The binder in this example covered a patch of a LuxR-family two-component transcriptional regulator from Rhodocyclales. The patch comprised one face of a helix, acidic residues near its start, and a neighbouring loop containing lysine, proline and phenylalanine.

Target sequence: MDNDERLRDERLCVFLIDDDASVRDSLSLLLGIRGYATRVFDSADAFLHAAGEGGDAWAGCVLTDIRMPGLSGLDLQRVAAENGMPLPFVVMSAHGDAAAARQAFRQAAIDFLEKPFDDADLFAAIEQAFGRERQRLAAVRREHTVSGRLAALTEREREVCDLMVQGLSNHEIAARLGISHRTAQVHRGRVMQKMDAGSLAALIAACREG

Starting binder, 71 residues: MSRQLRRAETMSEWQYRRASARARRLYRRFQRMNADDDDDDDDDEEREEVREELYRLARLRLLYGWARQAR

The binder's third helix made most of the contacts, lying along target Ser22 to Ile33 and reaching target Lys115 to Asp119. All structures and binding outcomes here were computed, not measured. Each step made replacements in the incumbent, the best binder up to that point.

## Step 1: positions 27, 58 and 66

The first replacements were Tyr27 to Val, Ala58 to Trp and Trp66 to Ala. Tyr27 had touched target Leu29 and Ile33, Ala58 target Leu29 and Leu30, and Trp66 target Val23 and Lys115 to Phe117. Introducing them sharply lowered predicted affinity. No reliable pose emerged. Plausibly, two aromatic contacts were lost while a bulky ring crowded a tight space.

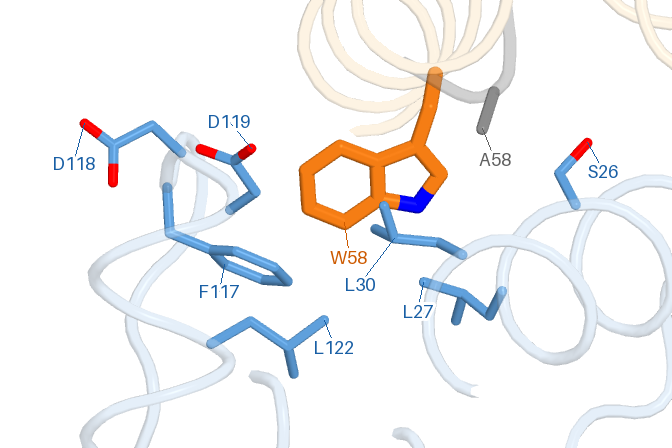
Ala58 to Trp near target Ser26, Leu27 and Leu30, with the old side chain gray, the new one orange and target residues blue. Throughout, dashed lines are the polar contacts of just the one model drawn; the text goes by what most predictions agree on, which may be fewer bonds.

## Step 2: positions 27 and 30

Tyr27 to Phe was paired with Phe30 to Ser, where the old ring had grazed target Ile33. Afterwards, the modelled binder held on far more loosely than the incumbent. Phe27 kept target Leu29 but lost Ile33, and Ser30 made no lasting contact. Uncovering that hydrophobic isoleucine may explain the loss.

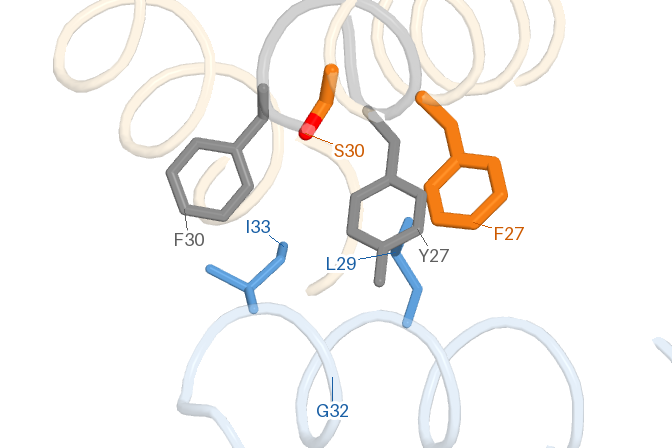
Tyr27 to Phe and Phe30 to Ser, with target Leu29, Gly32 and Ile33.

## Step 3: positions 55, 59 and 62

Next came Tyr55 to His, Arg59 to Gln and Leu62 to Ala. Tyr55 had rested on target Leu30, Ile33 and Phe123, and Leu62 on target Val23, Ser26 and Leu27. Arg59 had formed salt bridges with target Asp118 and Asp119. The variant's predicted grip was much looser. His55 traded target Phe123 for a hydrogen bond to Asp119, Gln59 lost the salt bridges, and Ala62 scarcely reached its neighbours. A hollow at position 62 was one likely cost.

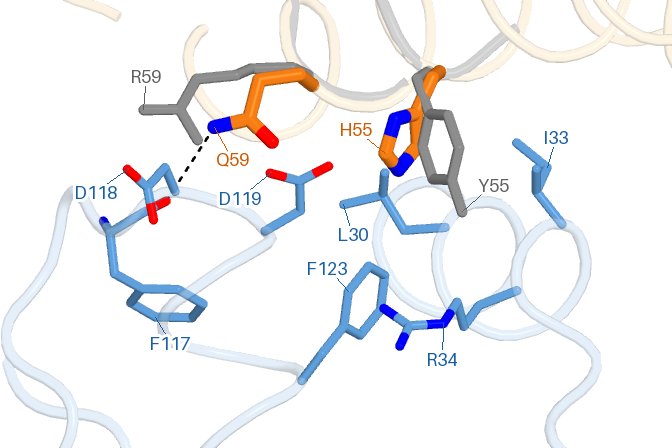
Tyr55 to His and Arg59 to Gln, with target Leu30, Asp118, Asp119 and Phe123.

## Step 4: positions 16, 61, 62 and 66

This step combined Tyr16 to Gln, Arg61 to Val, Leu62 to Gln and Trp66 to Arg. Tyr16 had brushed target Ser22, Arg61 had touched target Ser26, and the other two had flanked target Val23. With these included, the binder was predicted to underperform the incumbent badly. Its placement was uncertain. Polar groups at 62 and 66 probably suited the hydrophobic surface poorly, and Arg66 would also have faced the positive target Lys115.

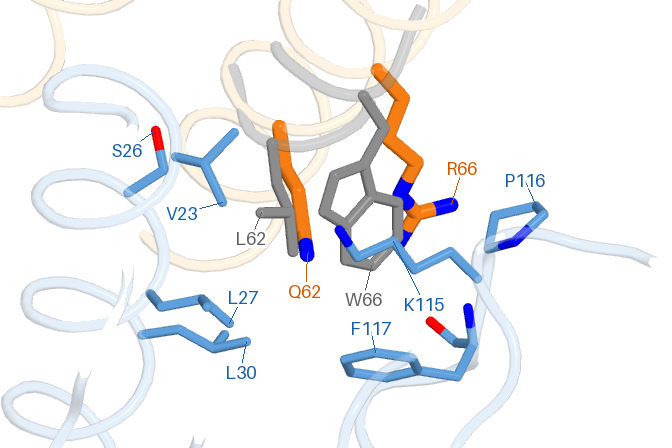
Trp66 to Arg and Leu62 to Gln, overlaid on the earlier pose beside target Val23, Leu27, Lys115 and Phe117.

## Step 5: positions 54 and 61

Leu54 to Lys and Arg61 to Tyr altered the residues lying against target Ile33 and Ser26, respectively. Computed binding was far weaker than the incumbent's. No dependable complex was obtained. A charge beside the isoleucine may have been costly, although the tyrosine could have contributed.

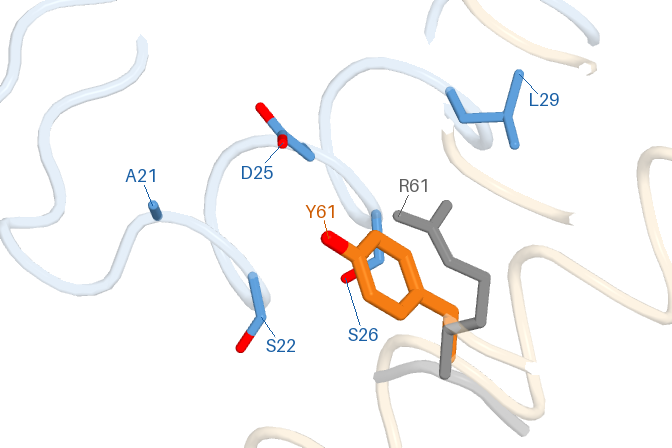
Arg61 to Tyr, with target Asp25, Ser26 and Leu29.

## Step 6: positions 54, 55, 61 and 63

The replacements were Leu54 to Arg, Tyr55 to Met, Arg61 to Lys and Leu63 to Ser. The first two sites had met target Ile33, the third target Ser26, and the last had skimmed target Pro116. The set was predicted to be strongly unfavorable for binding. The pose was again unresolved. A positive charge at 54 was a suspect shared with step 5, but was never tested alone.

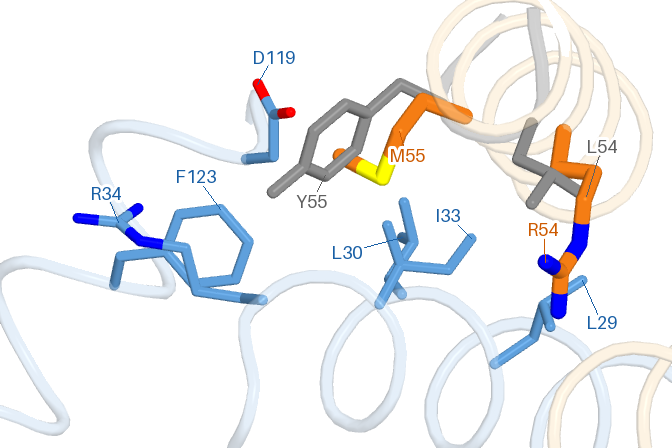
Tyr55 to Met and Leu54 to Arg, with target Leu29, Leu30, Ile33 and Phe123.

## Step 7: positions 64 and 66

Tyr64 to Trp accompanied Trp66 to Phe. Tyr64 had lacked a stable contact, whereas Trp66 had covered target Val23 and Lys115 to Phe117. Introducing the pair raised predicted affinity, and the variant became the incumbent. Phe66 retained all of those partners, and Trp64 lightly touched target Ser22. The smaller ring apparently sufficed, but the contacts did not reveal which replacement helped.

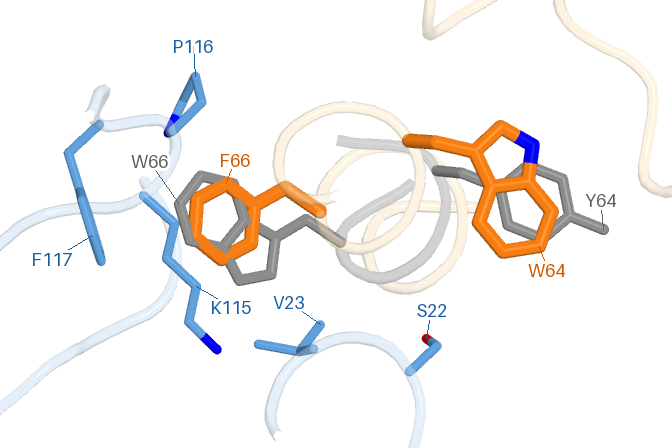
Trp66 to Phe and Tyr64 to Trp, with target Ser22, Val23 and Lys115 to Phe117.

## Step 8: positions 1 and 69

Met1 to Glu and Gln69 to Glu added two negative charges. Met1 had leaned on target Pro116, and Gln69 had hydrogen-bonded to target Asp20 and Lys115. The modelled binder then held on more loosely than the incumbent. Glu1 lost contact. Glu69 formed a salt bridge with target Lys115 but sat near target Asp18, Asp20 and Asp65, whose repulsion probably outweighed it.

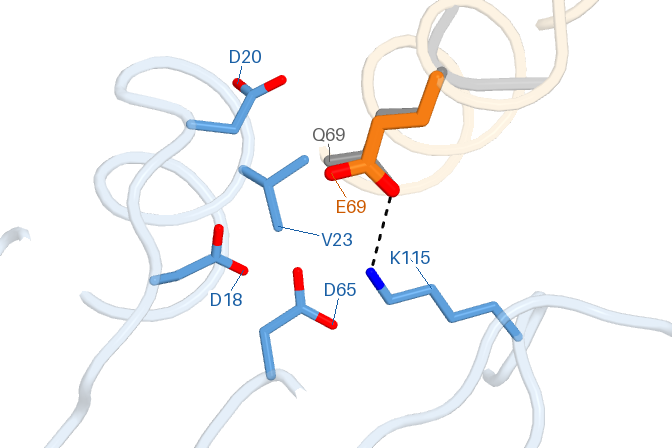
Gln69 to Glu, with target Asp18, Asp20, Asp65 and Lys115.

## Step 9: positions 24, 43 and 46

Arg24 to Lys, Asp43 to Ala and Glu46 to Arg changed residues with no persistent target contact. The predicted grip was essentially no tighter or looser, and the incumbent stayed. The new side chains also remained clear of the target, which presumably explained the indifference.

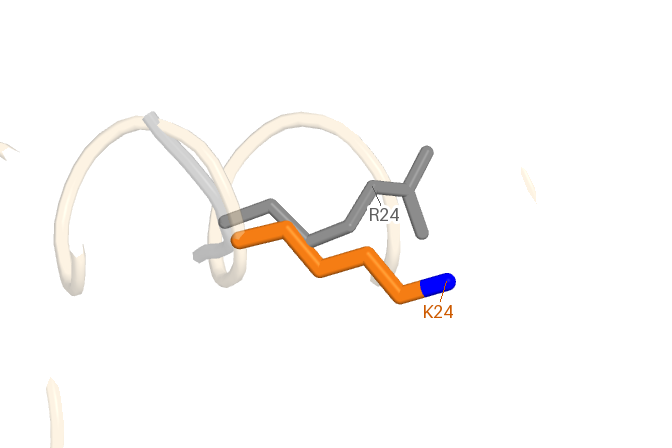
Arg24 to Lys, with no target residue close enough to draw.

## Step 10: positions 5 and 66

Leu5 to Lys was combined with Phe66 to Gln. Both old residues had touched target Pro116, and Phe66 also target Val23, Lys115 and Phe117. With this pair, the binder was expected to fall far short of the incumbent. Lys5 only grazed the proline. Gln66 hydrogen-bonded to the backbone of target Phe117 but lost Val23 and Lys115, suggesting that a polar bond was poor compensation for ring packing.

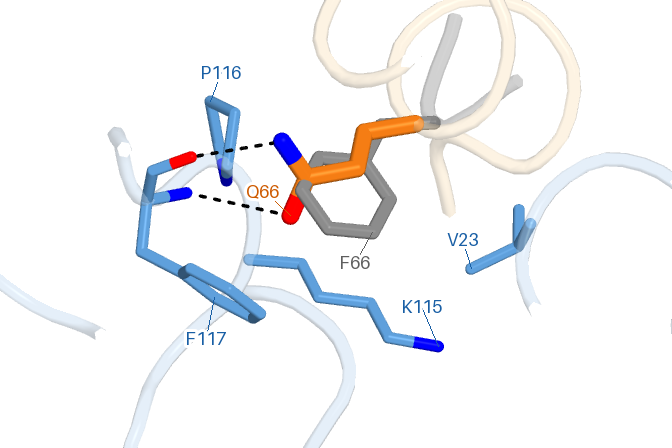
Phe66 to Gln, with target Val23 and Lys115 to Phe117.

## Step 11: positions 36, 43, 55 and 63

Asp36 to Ser and Asp43 to Ala, both off the interface, joined Tyr55 to Arg and Leu63 to Tyr. Tyr55 had covered target Leu30, Ile33 and Phe123, while Leu63 had brushed target Pro116 and Phe117. Computed binding roughly equalled that of the incumbent, which was retained. Arg55 formed a salt bridge with target Asp119, and Tyr63 rested on target Asp118. These gains may have balanced the lost hydrophobic contacts.

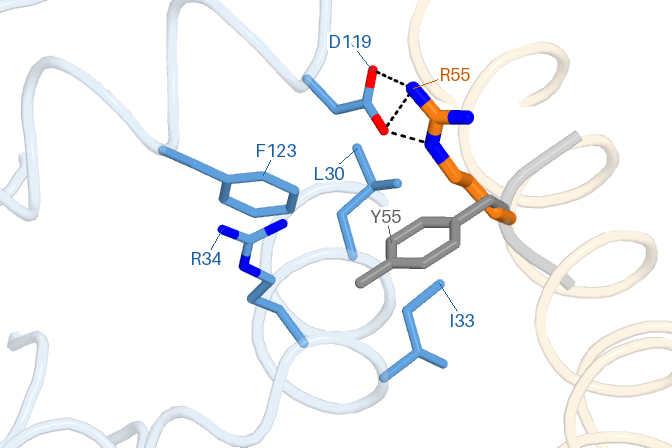
Tyr55 to Arg, with target Leu30, Ile33, Asp119 and Phe123.

## Step 12: positions 51, 54, 58 and 66

This variant carried Arg51 to Lys, Leu54 to Ser, Ala58 to Ser and Phe66 to His. Arg51 had grazed target Ile33, Leu54 had pressed against it, Ala58 had met target Leu29 and Leu30, and Phe66 had covered target Val23 and the loop. The combination was predicted to be highly unfavorable. No trustworthy pose resulted, probably because hydrophobic contacts had turned polar along the length of the helix.

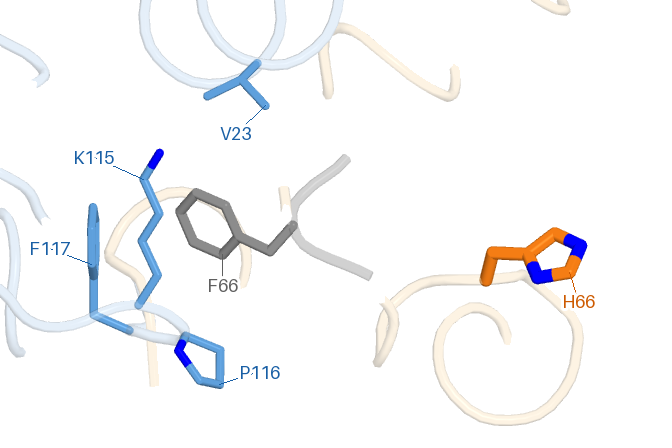
Phe66 to His, superimposed on the earlier pose beside target Val23 and Lys115 to Phe117.

## Step 13: positions 24, 30, 54 and 61

The replacements were Arg24 to Lys, Phe30 to Trp, Leu54 to Ile and Arg61 to Met. Arg24 had made no lasting contact, Phe30 had brushed target Ile33, Leu54 had lain against it, and Arg61 had touched target Ser26. Introducing them raised predicted affinity, giving a new incumbent.

Trp30 settled on target Ile33, Ile54 added target Leu29, and Met61 spanned target Asp25, Ser26 and Leu29. Lys24 formed a salt bridge with target Asp25, which it had not done in step 9. Broader coverage of the target helix probably helped, though no single replacement could be credited.

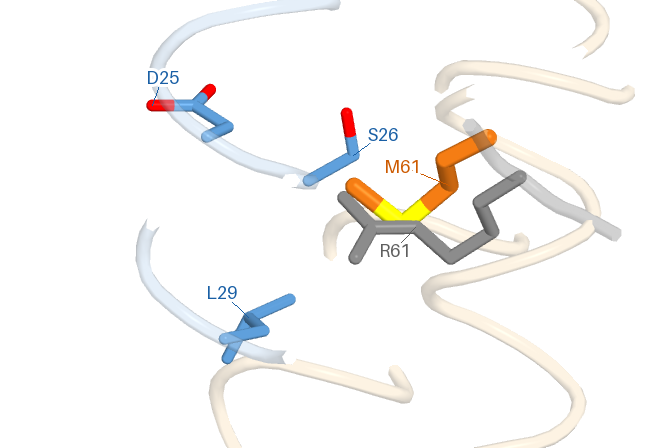
Arg61 to Met, with target Asp25, Ser26 and Leu29.

## Step 14: positions 16, 30, 54 and 58

Tyr16 to Lys came with Trp30 to Ile, Ile54 to Trp and Ala58 to Ile. Tyr16 had rested on target Ser22, and the other three had together covered target Leu29, Leu30 and Ile33. Afterwards, the modelled hold was far looser than the incumbent's. Trp54 and Ile58 still packed, but Ile30 lost contact, Lys16 hardly touched, and the Lys24 salt bridge disappeared. Extra bulk at 54 and 58 may have pushed the binder's second helix away.

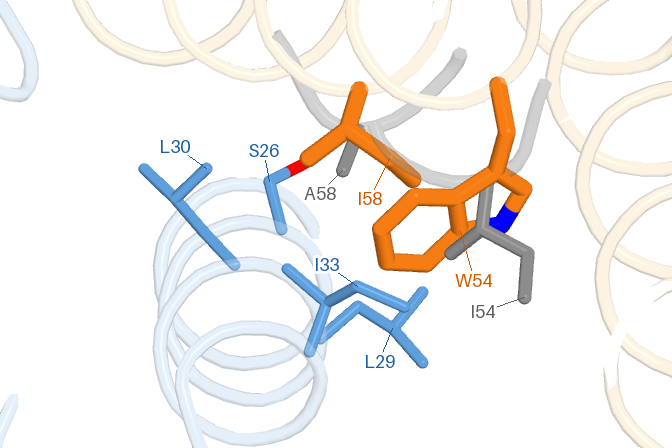
Ala58 to Ile and Ile54 to Trp, with target Ser26, Leu29, Leu30 and Ile33.

## Step 15: positions 30 and 66

Trp30 to Phe and Phe66 to Trp restored the starting rings at sites touching target Ile33 and target Val23 with the loop, respectively. The predicted grip was about unchanged, so the incumbent stood. Phe30 kept target Ile33, while Trp66 kept the loop but lost target Val23. Either ring seemed acceptable at both sites.

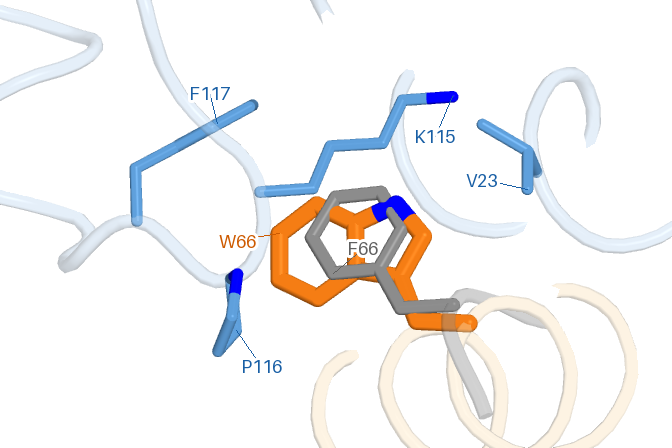
Phe66 to Trp, with target Val23 and Lys115 to Phe117.

## Step 16: positions 30, 54, 59 and 65

This step made Trp30 to Phe, Ile54 to Val, Arg59 to Leu and Gly65 to Ala. The first two had covered target Ile33. Arg59 by now only skimmed target Leu30 and Asp119, and Gly65 target Asp20, Ser22 and Val23. The variant was expected to track the incumbent closely and was not adopted. Phe30 and Val54 kept target Ile33, Leu59 touched Asp119, and Ala65 packed against Ser22 and Val23, although Phe66 lost Val23. The Arg59 salt bridges were apparently dispensable in this background.

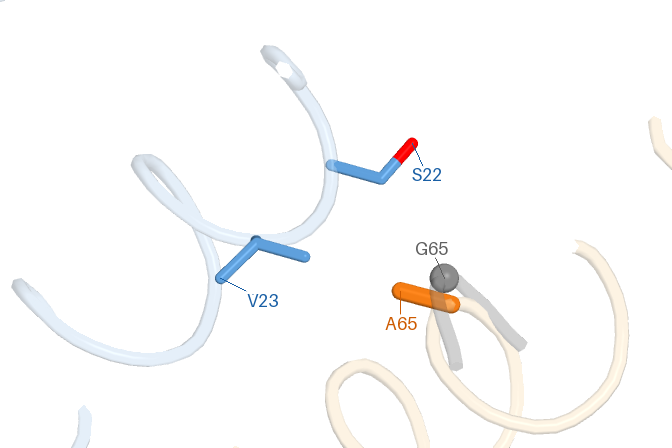
Gly65 to Ala, with target Ser22 and Val23.

## Step 17: positions 13, 55 and 61

Glu13 to Asp, away from the interface, joined Tyr55 to Arg and Met61 to Ser. Tyr55 had touched target Leu30 and Ile33 and hydrogen-bonded to target Asp119. Met61 had spanned target Asp25, Ser26 and Leu29. Computed binding surpassed the incumbent's, and this variant took its place.

Arg55 kept target Ile33 and formed a salt bridge with Asp119. Ser61 made little contact, but the Leu62 backbone gained a hydrogen bond to target Ser26, and Met1 reached target Phe117. The small serine may have allowed a closer approach. Arg55 had brought no net gain in step 11, so any benefit probably depended on context.

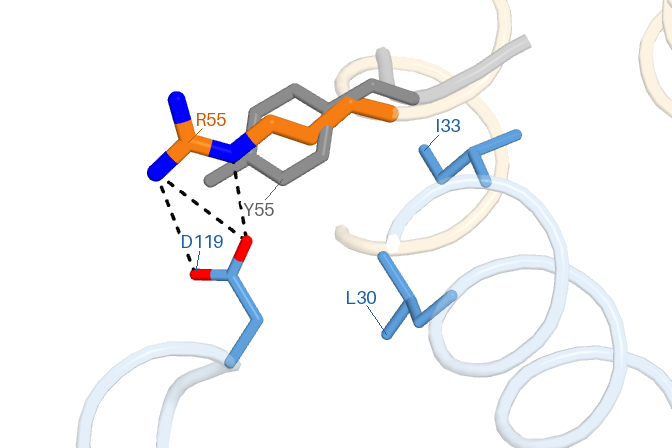
Tyr55 to Arg, with target Leu30, Ile33 and Asp119.

## Step 18: positions 30 and 36

Trp30 to Phe changed the ring on target Ile33, and Asp36 to Ser changed a loop residue with no stable contact. The pair was predicted to be neutral for binding, leaving the incumbent in place. Phe30 still covered the isoleucine and Ser36 stayed clear, so the interface seemed little disturbed.

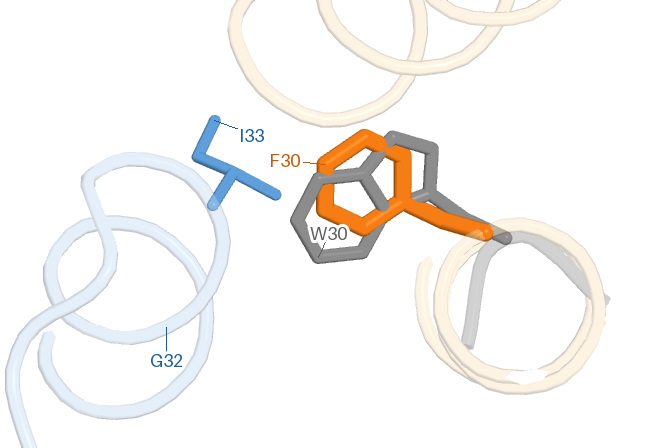
Trp30 to Phe, with target Gly32 and Ile33.

## The resulting design

The best design came from step 17 and was predicted, with a confidently modelled interface, to bind far better than the start. It carried Glu13 to Asp, Arg24 to Lys, Phe30 to Trp, Leu54 to Ile, Tyr55 to Arg, Arg61 to Ser, Tyr64 to Trp and Trp66 to Phe.

Final binder: MSRQLRRAETMSDWQYRRASARAKRLYRRWQRMNADDDDDDDDDEEREEVREEIRRLARLSLLWGFARQAR

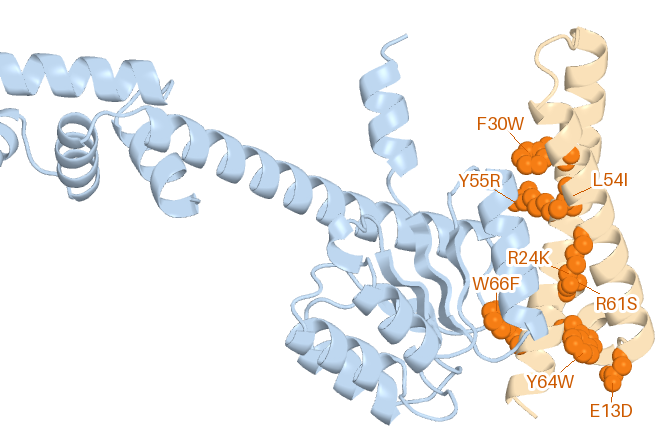
The whole final complex, with the target pale blue, the binder pale orange and side chains that differ from the start as orange spheres.

Because replacements always came in groups, the preferences at individual positions remained inferences. The predictions favored a hydrophobic core: Phe or Trp at binder position 66 against target Val23 and Lys115 to Phe117, Leu62 against target Val23, Ser26 and Leu27, and a small Ala58 against target Leu29 and Leu30. Around target Ile33, they favored Tyr27, Phe or Trp at 30, and Ile, Leu or Val at 54.

At the edges, they favored Lys24 facing target Asp25, Arg or Tyr at 55 near target Asp119, Ser or Met at 61 beside target Ser26, and a neutral Gln69 bridging target Asp20 and Lys115. They disfavored designs with polar or charged residues at 54, 58, 62 or 66, alanine at 62 or 66, added bulk at 54 and 58, or a negative charge at 69 beside the target's aspartates.